Substitutions in a nanobody directed at a YqgQ family protein

The target is a YqgQ family protein from Bacillaceae, and the sequence used may represent one domain of it. The site on the target combines a loop with an adjoining helical surface that carries methionines and glutamates. The binder is a nanobody (VHH) of 113 residues.

Target sequence: MKSFYDVQQVLKRFGTFIYTRSRETDIMMMEEELHELYNQKMIERETFLQGLLILKSELRQVKEKEGQ

Starting binder sequence: QVQLQESGGGLVQAGGSLRLSCAASGNITGIRIVGWYRQAPGKEREFVAAISSSGITGYADSVKGRFTISRDNAKNTVYLQMNSLKPEDTAVYYCASVTTGYWGQGTQVTVSS

Here is the predicted structure of the unmutated complex.
């Protein structure tokens, strides 16, 4: 798992698609949903940790772009 | 089978405040994320704020620090507290269930200078 798209596909597999028209908001809420999937044992630890790393990196990029 | 009903819109002076409500009824099982959107005349509908069932919030840059989204899970109601209102905030405000795609009918907010 290497991209934001890949995280979207993990969530979509379990029936969750998040599109608020705010990228920052989508990322934060995707992180919450990813935690829930892991807490319910629907995804493995590696998938969860890789997804979290991608989402945190994306959030940092979005905030840097908005700060410019 | 979900109904979203906005209330609390009206006419207010610049610098004033309003609180909008979005009450959900019917089969609310799939409502996890509720958002507020607005549409001014001649413009596209734009994102304002959203809140998840656990209370994670997001805001458009144009409203950060002035608007606060909150929810009362016991009442199945989401609120938008709008402070320091500006004429540019004039629009029809819609609530929506983001995860299910249901929309309210909208409530007019008019901010006079």
């Amino acid at each position: 798992m290497k991209s934001f798209y890949d995280v979207q596909q993990v969530l979509k597999r379990f029936g969750t698609f998040i599109y608020t028209r705010s990228r920052e908001t989508d990322i934060m809420m995707m992180e919450e949903e990813l935690h829930e999937l892991y807490n319910q044992k629907m995804i493995e630890r590696e998938t969860f940790l890789q997804g979290l790393l991608i989402l945190k990196s994306e959030l940092r990029q979005v905030k840097e772009k908005e700060g410019q | 089978q979900v109904q979203l009903q906005e209330s609390g819109g009206g006419l207010v002076q610049a610098g004033g405040s309003l609180r909008l409500s979005c009450a959900a009824s019917g089969n609310i099982t799939g409502i996890r994320i509720v958002g507020w959107y607005r549409q001014a005349p001649g413009k596209e509908r734009e994102f304002v704020a959203a809140i998840s069932s656990s209370g994670i919030t997001g805001y458009a840059d144009s409203v950060k620090g002035r608007f606060t989204i909150s929810r009362d899970n016991a009442k199945n109601t989401v609120y938008l507290q709008m402070n320091s209102l500006k004429p540019e905030d004039t629009a029809v405000y819609y609530c929506a269930s983001v995860t299910t795609g249901y929309w309210g009918q909208g409530t007019q907010v008019t901010v006079s200078s």

All structures and outcomes described here are computed predictions, not experimental results. Residues are numbered sequentially along each chain, without an antibody numbering scheme. Each mutant is made from and compared with the working design, meaning the best design up to that point.

In the starting complex, binder Arg32 in CDR1 forms a salt bridge with target Glu33, and binder Ile33 rests against target Ile18 and Met29. Ser52 and Ser54 in CDR2 hydrogen-bond to target Glu32, while Val98 in CDR3 lies against target Thr20. Framework residues Tyr37, Arg45 and Phe47 meet the target loop, and binder Lys64 pairs with target Glu24.

The binder is first changed by Val98Trp, and a large impairment of binding is predicted. Valine sits against target Thr20, whereas the tryptophan mutant cannot be placed reliably on the target. The bulky ring may be hard to accommodate in these surroundings, and valine is retained.

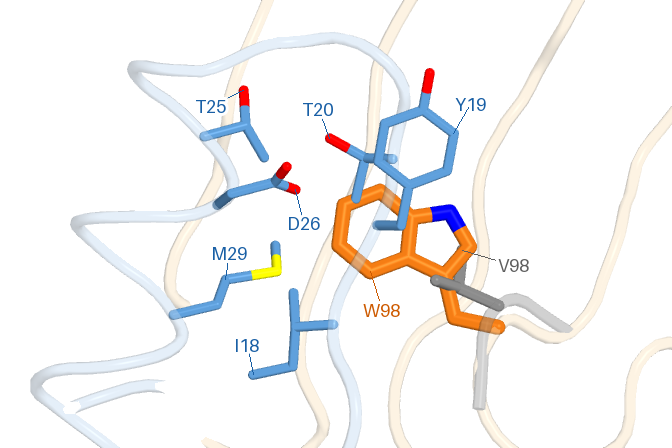
Val98Trp is laid onto the earlier design's pose near target Ile18, Thr20 and Met29, with the old side chain gray, the new one orange and target residues blue. In every panel, a dashed line is a polar contact in that particular model; the text goes by what most predictions agree on, which may be fewer bonds.

With Thr99Asn, binding is expected to stay about level with the working design. This CDR3 threonine has no consistent partner, and asparagine only grazes target Phe17. A backbone hydrogen bond between binder Arg45 and target Arg21 is lost without evident cost. The substitution is not kept.

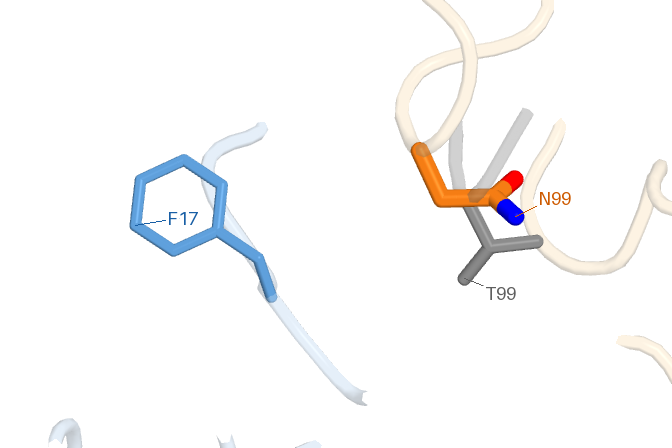
Thr99Asn is shown with target Phe17.

Following Ile33Arg, Ser52Thr and Tyr59Leu, the binder is predicted to bind far less tightly. The substitutions affect the nonpolar contact with target Ile18 and Met29, a hydrogen bond to target Glu32 and a marginal contact with target Thr25, respectively. No dependable arrangement of the complex emerges, so the loss cannot be traced to any one of them. All are discarded.

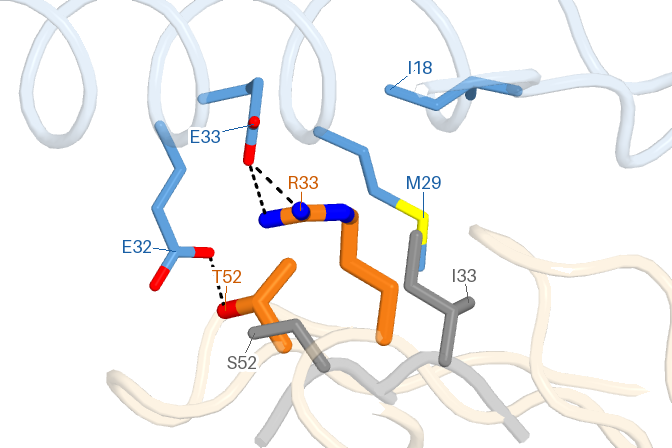
Ile33Arg and Ser52Thr are shown with target Ile18, Met29, Glu32 and Glu33.

The Gly58Gln mutant is compared with the working design, and its modelled binding is much worse. Binder Gly58 lies just within reach of target Thr25 and Met28, and with glutamine the binding geometry becomes uncertain. There may be too little room for a long side chain at this CDR2 position. Glycine stays.

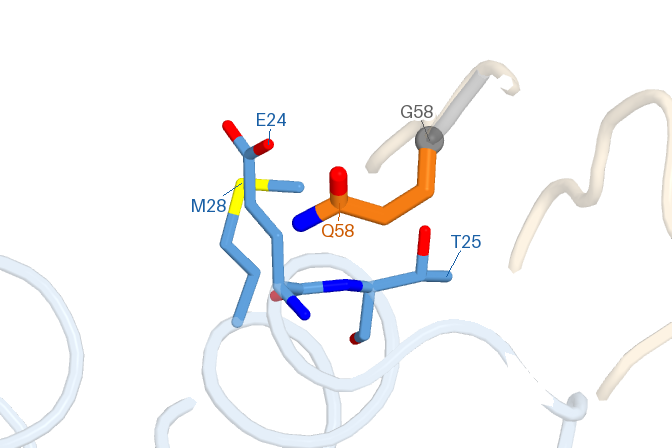
Gly58Gln is laid onto the earlier design's pose beside target Glu24, Thr25 and Met28.

Arg32Asn, Ser54Tyr and Tyr59Leu are introduced together, and the predicted result is weaker binding. Asparagine cannot reproduce the salt bridge from binder Arg32 to target Glu33, and may not reach target Thr16, to which the arginine hydrogen-bonds. Tyrosine also puts a large ring where serine bonds to target Glu32. Either could matter, but the mutant has no trustworthy placement in which to check, and it is dropped.

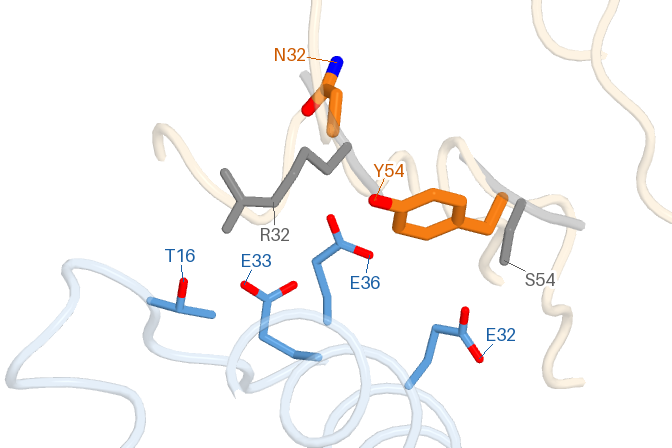
Ser54Tyr and Arg32Asn are shown with target Thr16, Glu32, Glu33 and Glu36.

Once Ile51Val is made, affinity is expected to remain about the same. Both side chains merely brush target Met29, which suggests that the extra carbon of isoleucine adds little. Binder Phe47 loses its contact with target Arg21, apparently harmlessly. The working design keeps isoleucine.

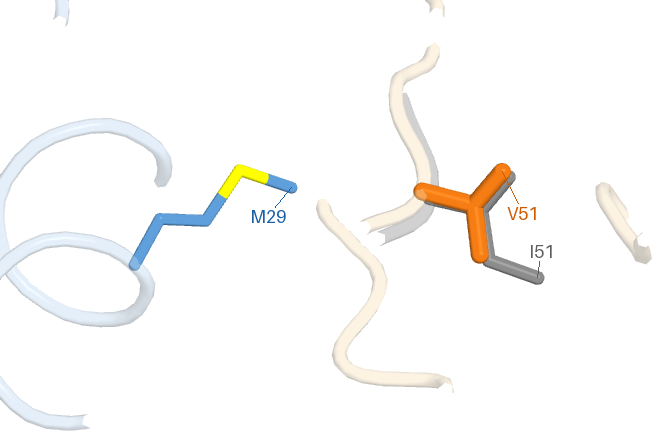
Ile51Val is shown with target Met29.

After Ser52Trp, the binder is predicted to hold the target far more weakly. The small serine both lies against target Met29 and donates a hydrogen bond to target Glu32. Tryptophan probably cannot fit the same space, although the mutant complex is too uncertain to show this. Serine is retained.

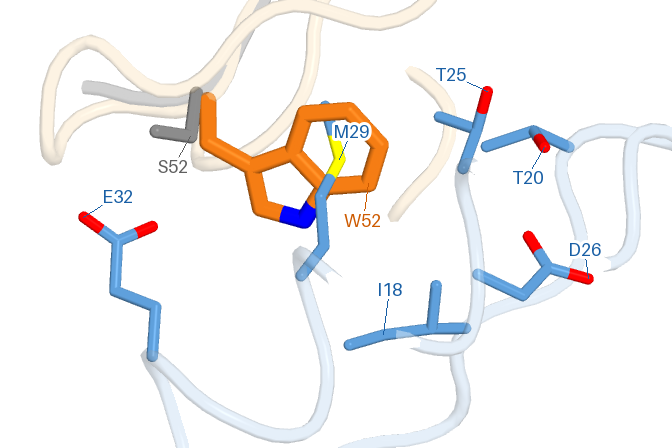
Ser52Trp is laid onto the earlier design's pose among target Ile18, Thr25, Met29 and Glu32.

Set against the working design, the Ser54Gly mutant has better computed binding. The serine hydrogen bond to target Glu32 disappears and glycine makes only slight contact there, so the contacts do not explain the gain. One possibility is that glycine lets the CDR2 backbone turn with less strain. Ser54Gly is carried forward.

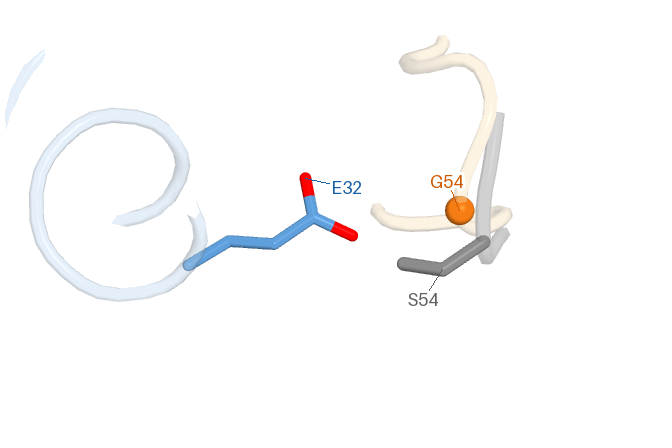
Ser54Gly is shown with target Glu32.

The binder is next changed by Ile56Thr, and binding is predicted to be enhanced. Isoleucine presents a hydrocarbon surface to the charged target Glu32. Threonine instead hydrogen-bonds to that glutamate and settles against target Met28. Its pairing of a hydroxyl with a methyl group appears to suit this mixed surface, and it joins the working design.

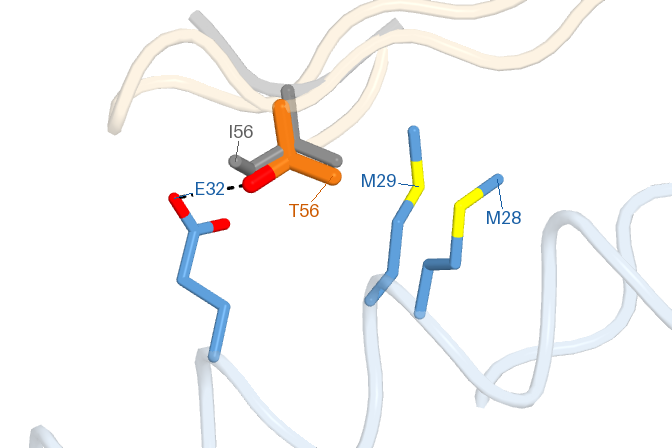
Ile56Thr is shown with target Met28, Met29 and Glu32.

With Ile33Tyr, Thr57Val and Val98Ile, binding is expected to increase. Binder Tyr33 preserves the contact with target Ile18 and Met29 while adding a hydrogen bond to target Glu33. Binder Ile98 reaches target Ile18 as well as Thr20, whereas position 57 remains at the fringe of target Met28. Elsewhere, binder Ala50 replaces Ser52 against target Met29, the backbone of binder Gly54 bonds to target Glu32, and binder Asp61 is no longer near the like charge of target Glu24. Fuller coverage of the nonpolar patch and the new hydrogen bonds plausibly contribute, but no substitution can be credited alone. All three are carried forward.

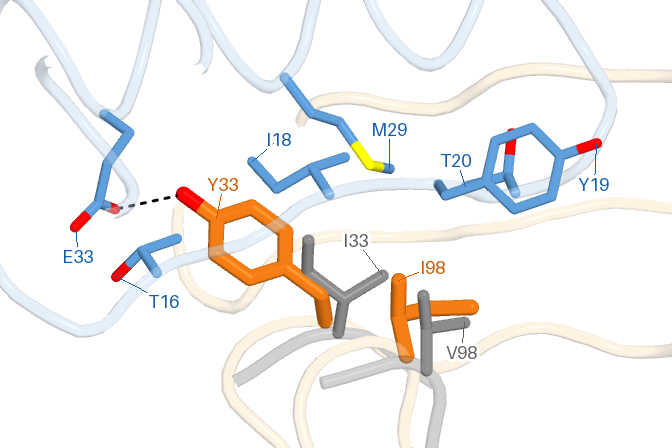
Ile33Tyr and Val98Ile are shown with target Ile18, Thr20, Met29 and Glu33.

Following Arg32Asn, Thr56His and Ile98Val, predicted binding is far weaker. Binder Asn32 finds no lasting partner in place of the salt bridge to target Glu33. Binder His56 still bonds to target Glu32 but leaves Met28, and binder Val98 exchanges target Ile18 for Tyr19. The combined loss of charge pairing and nonpolar contact is a likely cause, and the mutant is set aside.

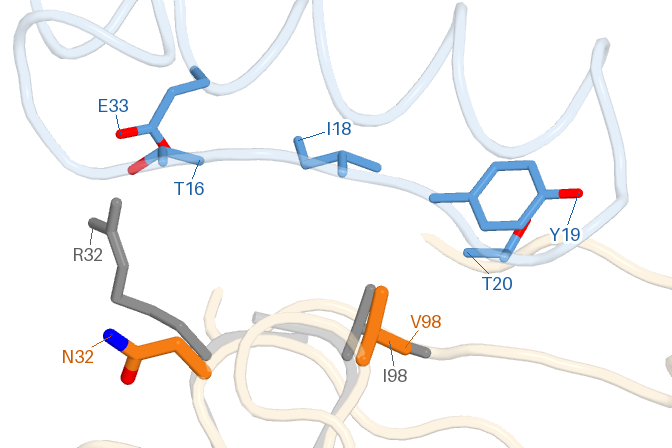
Ile98Val and Arg32Asn are shown with target Ile18, Tyr19, Thr20 and Glu33.

The mutant bearing Tyr33Asn, Val57Ile and Ile98Val is assessed, and its computed binding is much worse. The short binder Asn33 retains target Met29 but reaches neither Ile18 nor Glu33. Binder Val98 also withdraws from target Ile18, while position 57 stays peripheral. Uncovering that target isoleucine may account for part of the decline. None of the substitutions is kept.

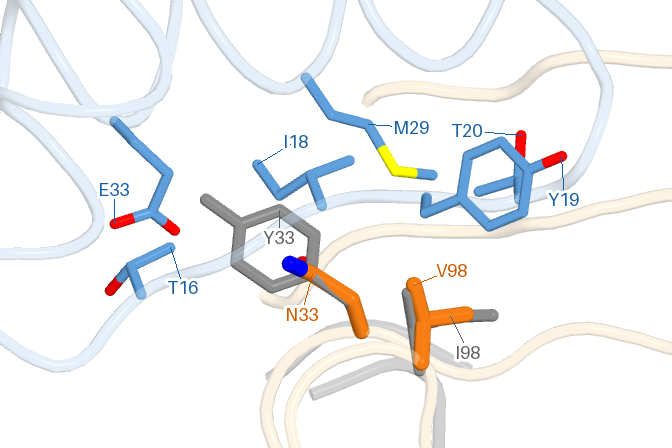
Tyr33Asn and Ile98Val are shown with target Ile18, Thr20, Met29 and Glu33.

Thr99Asn is now applied to the current working design, and the prediction is impaired binding. Position 99 only skims the target loop with either side chain, but contacts elsewhere suffer. Binder Ala50, Gly54 and Ile98 lose their respective interactions with target Met29, Glu32 and Ile18, and binder Asp61 again approaches target Glu24. The earlier neutral substitution may be costly here because it disturbs contacts that the starting design lacks. Threonine stays.

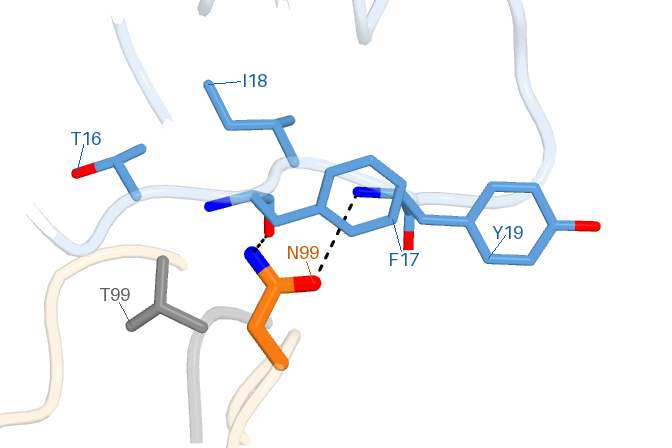
Thr99Asn is shown with target Thr16, Phe17, Ile18 and Tyr19.

For Tyr33Arg, binding is expected to stay roughly level with the working design. Arginine still lies along target Ile18 and Met29, and it forms a salt bridge with target Glu33 in place of the hydrogen bond. This, with a new contact between binder Thr56 and target Met29, may offset interactions lost at binder Ala50, Gly54 and Ile98. Tyrosine is retained.

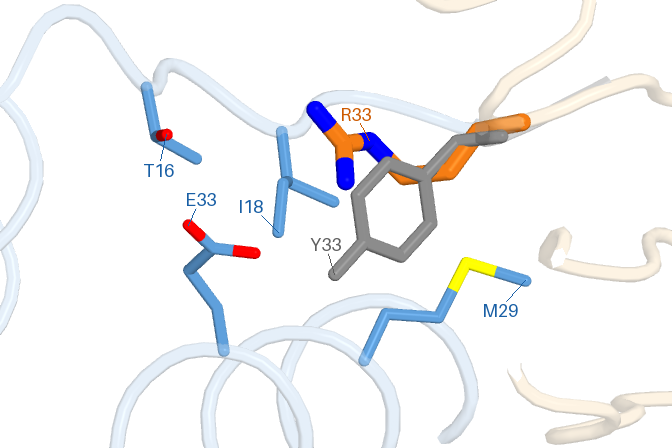
Tyr33Arg is shown with target Thr16, Ile18, Met29 and Glu33.

After Val57Glu, the binder is predicted to bind about as tightly as before. Either residue has only a glancing contact with target Met28, and the rest of the interface is unchanged. The position seems peripheral enough to accept a negative charge despite the acidic target helix. Valine stays.

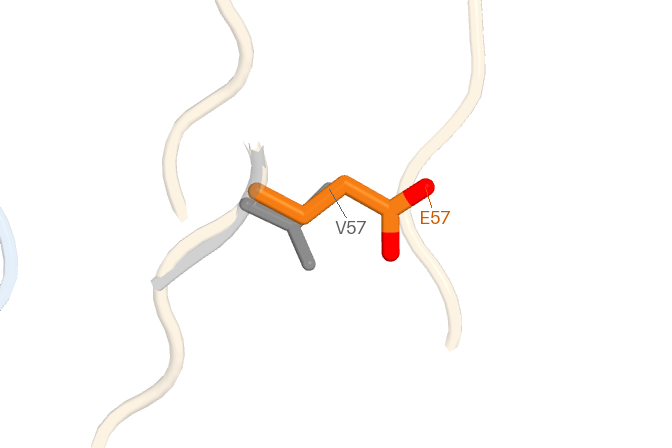
Val57Glu is shown with no target residue close enough to be drawn.

The mutant combining Thr56Arg, Gly58Ser and Tyr59Glu is weighed against the working design, and its modelled binding is far worse. Binder Ser58 gains a hydrogen bond to target Thr25 and lies against Met28, but binder Arg56 lacks the hydrogen bond to target Glu32, and binder Glu59 has no stable partner. Binder Lys64 also loses its salt bridge to target Glu24, and binder Tyr33 leaves target Ile18. These losses apparently outweigh the gains, and the mutant is discarded.

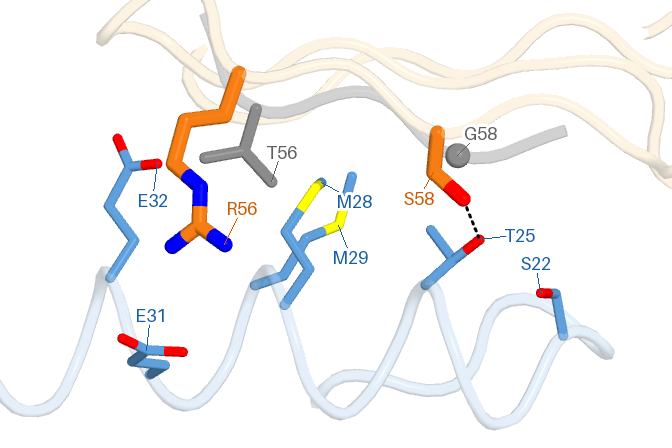
Thr56Arg and Gly58Ser are shown with target Thr25, Met28, Met29 and Glu32.

The binder is changed by Arg32Tyr, Val57Ser and Ile98Arg, and a severe loss of binding is predicted. The set removes the charge that pairs with target Glu33 and introduces one where isoleucine covers target Ile18 and Thr20. Both are plausible liabilities, but the complex cannot be modelled with confidence and their effects are not separated. The working design is unchanged.

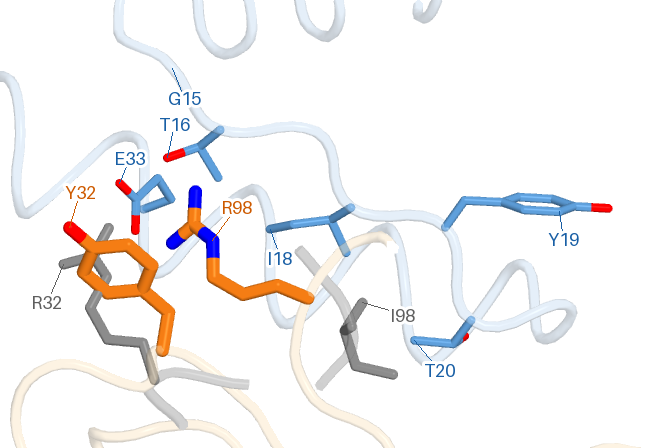
Ile98Arg and Arg32Tyr are laid onto the earlier design's pose near target Thr16, Ile18, Thr20 and Glu33.

Once Tyr33Leu, Ala50Gly and Ile98Trp are made, binding is expected to decrease. Binder Leu33 keeps the nonpolar contacts but cannot hydrogen-bond to target Glu33, and binder Gly50 hardly reaches target Met29. Tryptophan is accommodated here, perhaps helped by its smaller neighbours: it contacts target Phe17, Ile18, Thr20 and Met29 and forms a backbone hydrogen bond with Phe17. However, binder Tyr37 shifts its hydrogen bond from the backbone of target Thr20 to that of Tyr19, and binder Arg45 loses its bond to target Arg21. Extensive contact at one position does not appear to compensate, and the set is not kept.

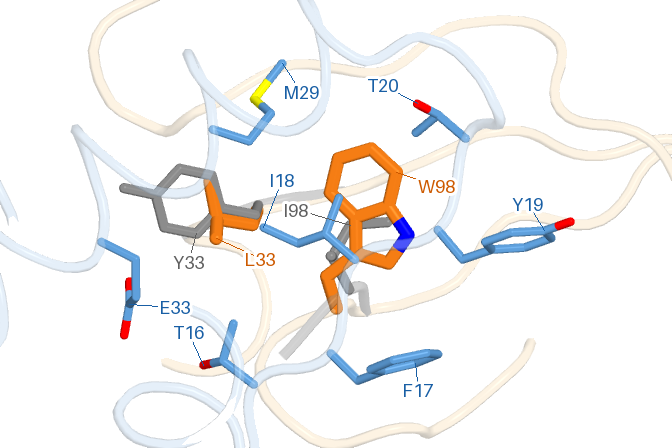
Ile98Trp and Tyr33Leu are shown with the old binder laid onto the new pose, beside target Phe17, Ile18, Thr20, Met29 and Glu33.

The best design overall carries Ile33Tyr, Ser54Gly, Ile56Thr, Thr57Val and Val98Ile. Its predicted binding is far better than that of the starting design, and its interface is modelled with moderate confidence.

Final binder sequence: QVQLQESGGGLVQAGGSLRLSCAASGNITGIRYVGWYRQAPGKEREFVAAISSGGTVGYADSVKGRFTISRDNAKNTVYLQMNSLKPEDTAVYYCASITTGYWGQGTQVTVSS

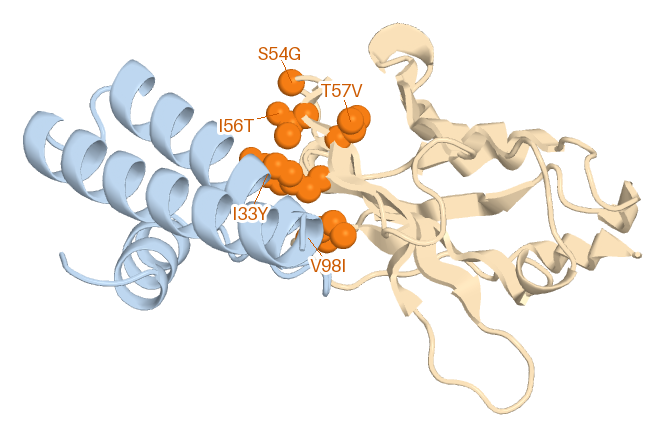
The whole final complex is shown with the target pale blue, the binder pale orange and the side chains that differ from the start as orange spheres.

The predictions favor a binder that covers target Ile18, Met28 and Met29 while supplying polar partners to target Glu32 and Glu33. In CDR1, this means arginine at position 32 and, at position 33, a long side chain with a hydrogen-bonding tip, either tyrosine or arginine in the final background. In CDR2, the small residues Ser52, Gly54 and Thr56 offer hydroxyl or backbone hydrogen bonds to target Glu32, with binder Ala50 against target Met29. In CDR3, a medium-sized nonpolar residue such as isoleucine at position 98 spans target Ile18 and Thr20. Framework Tyr37, Arg45 and Phe47 hold the target loop, and binder Lys64 pairs with target Glu24 and Glu66, although these framework positions are not tested by substitution.

Binder positions 51 and 57 tolerate the single substitutions tried, whereas position 99 can matter despite little direct contact. The predictions disfavor bulky side chains at binder positions 52 and 58, and every mutant with tryptophan or arginine at position 98. They also disfavor combinations that remove binder Arg32, uncover target Ile18 or give up the hydrogen bond from binder position 56 to target Glu32.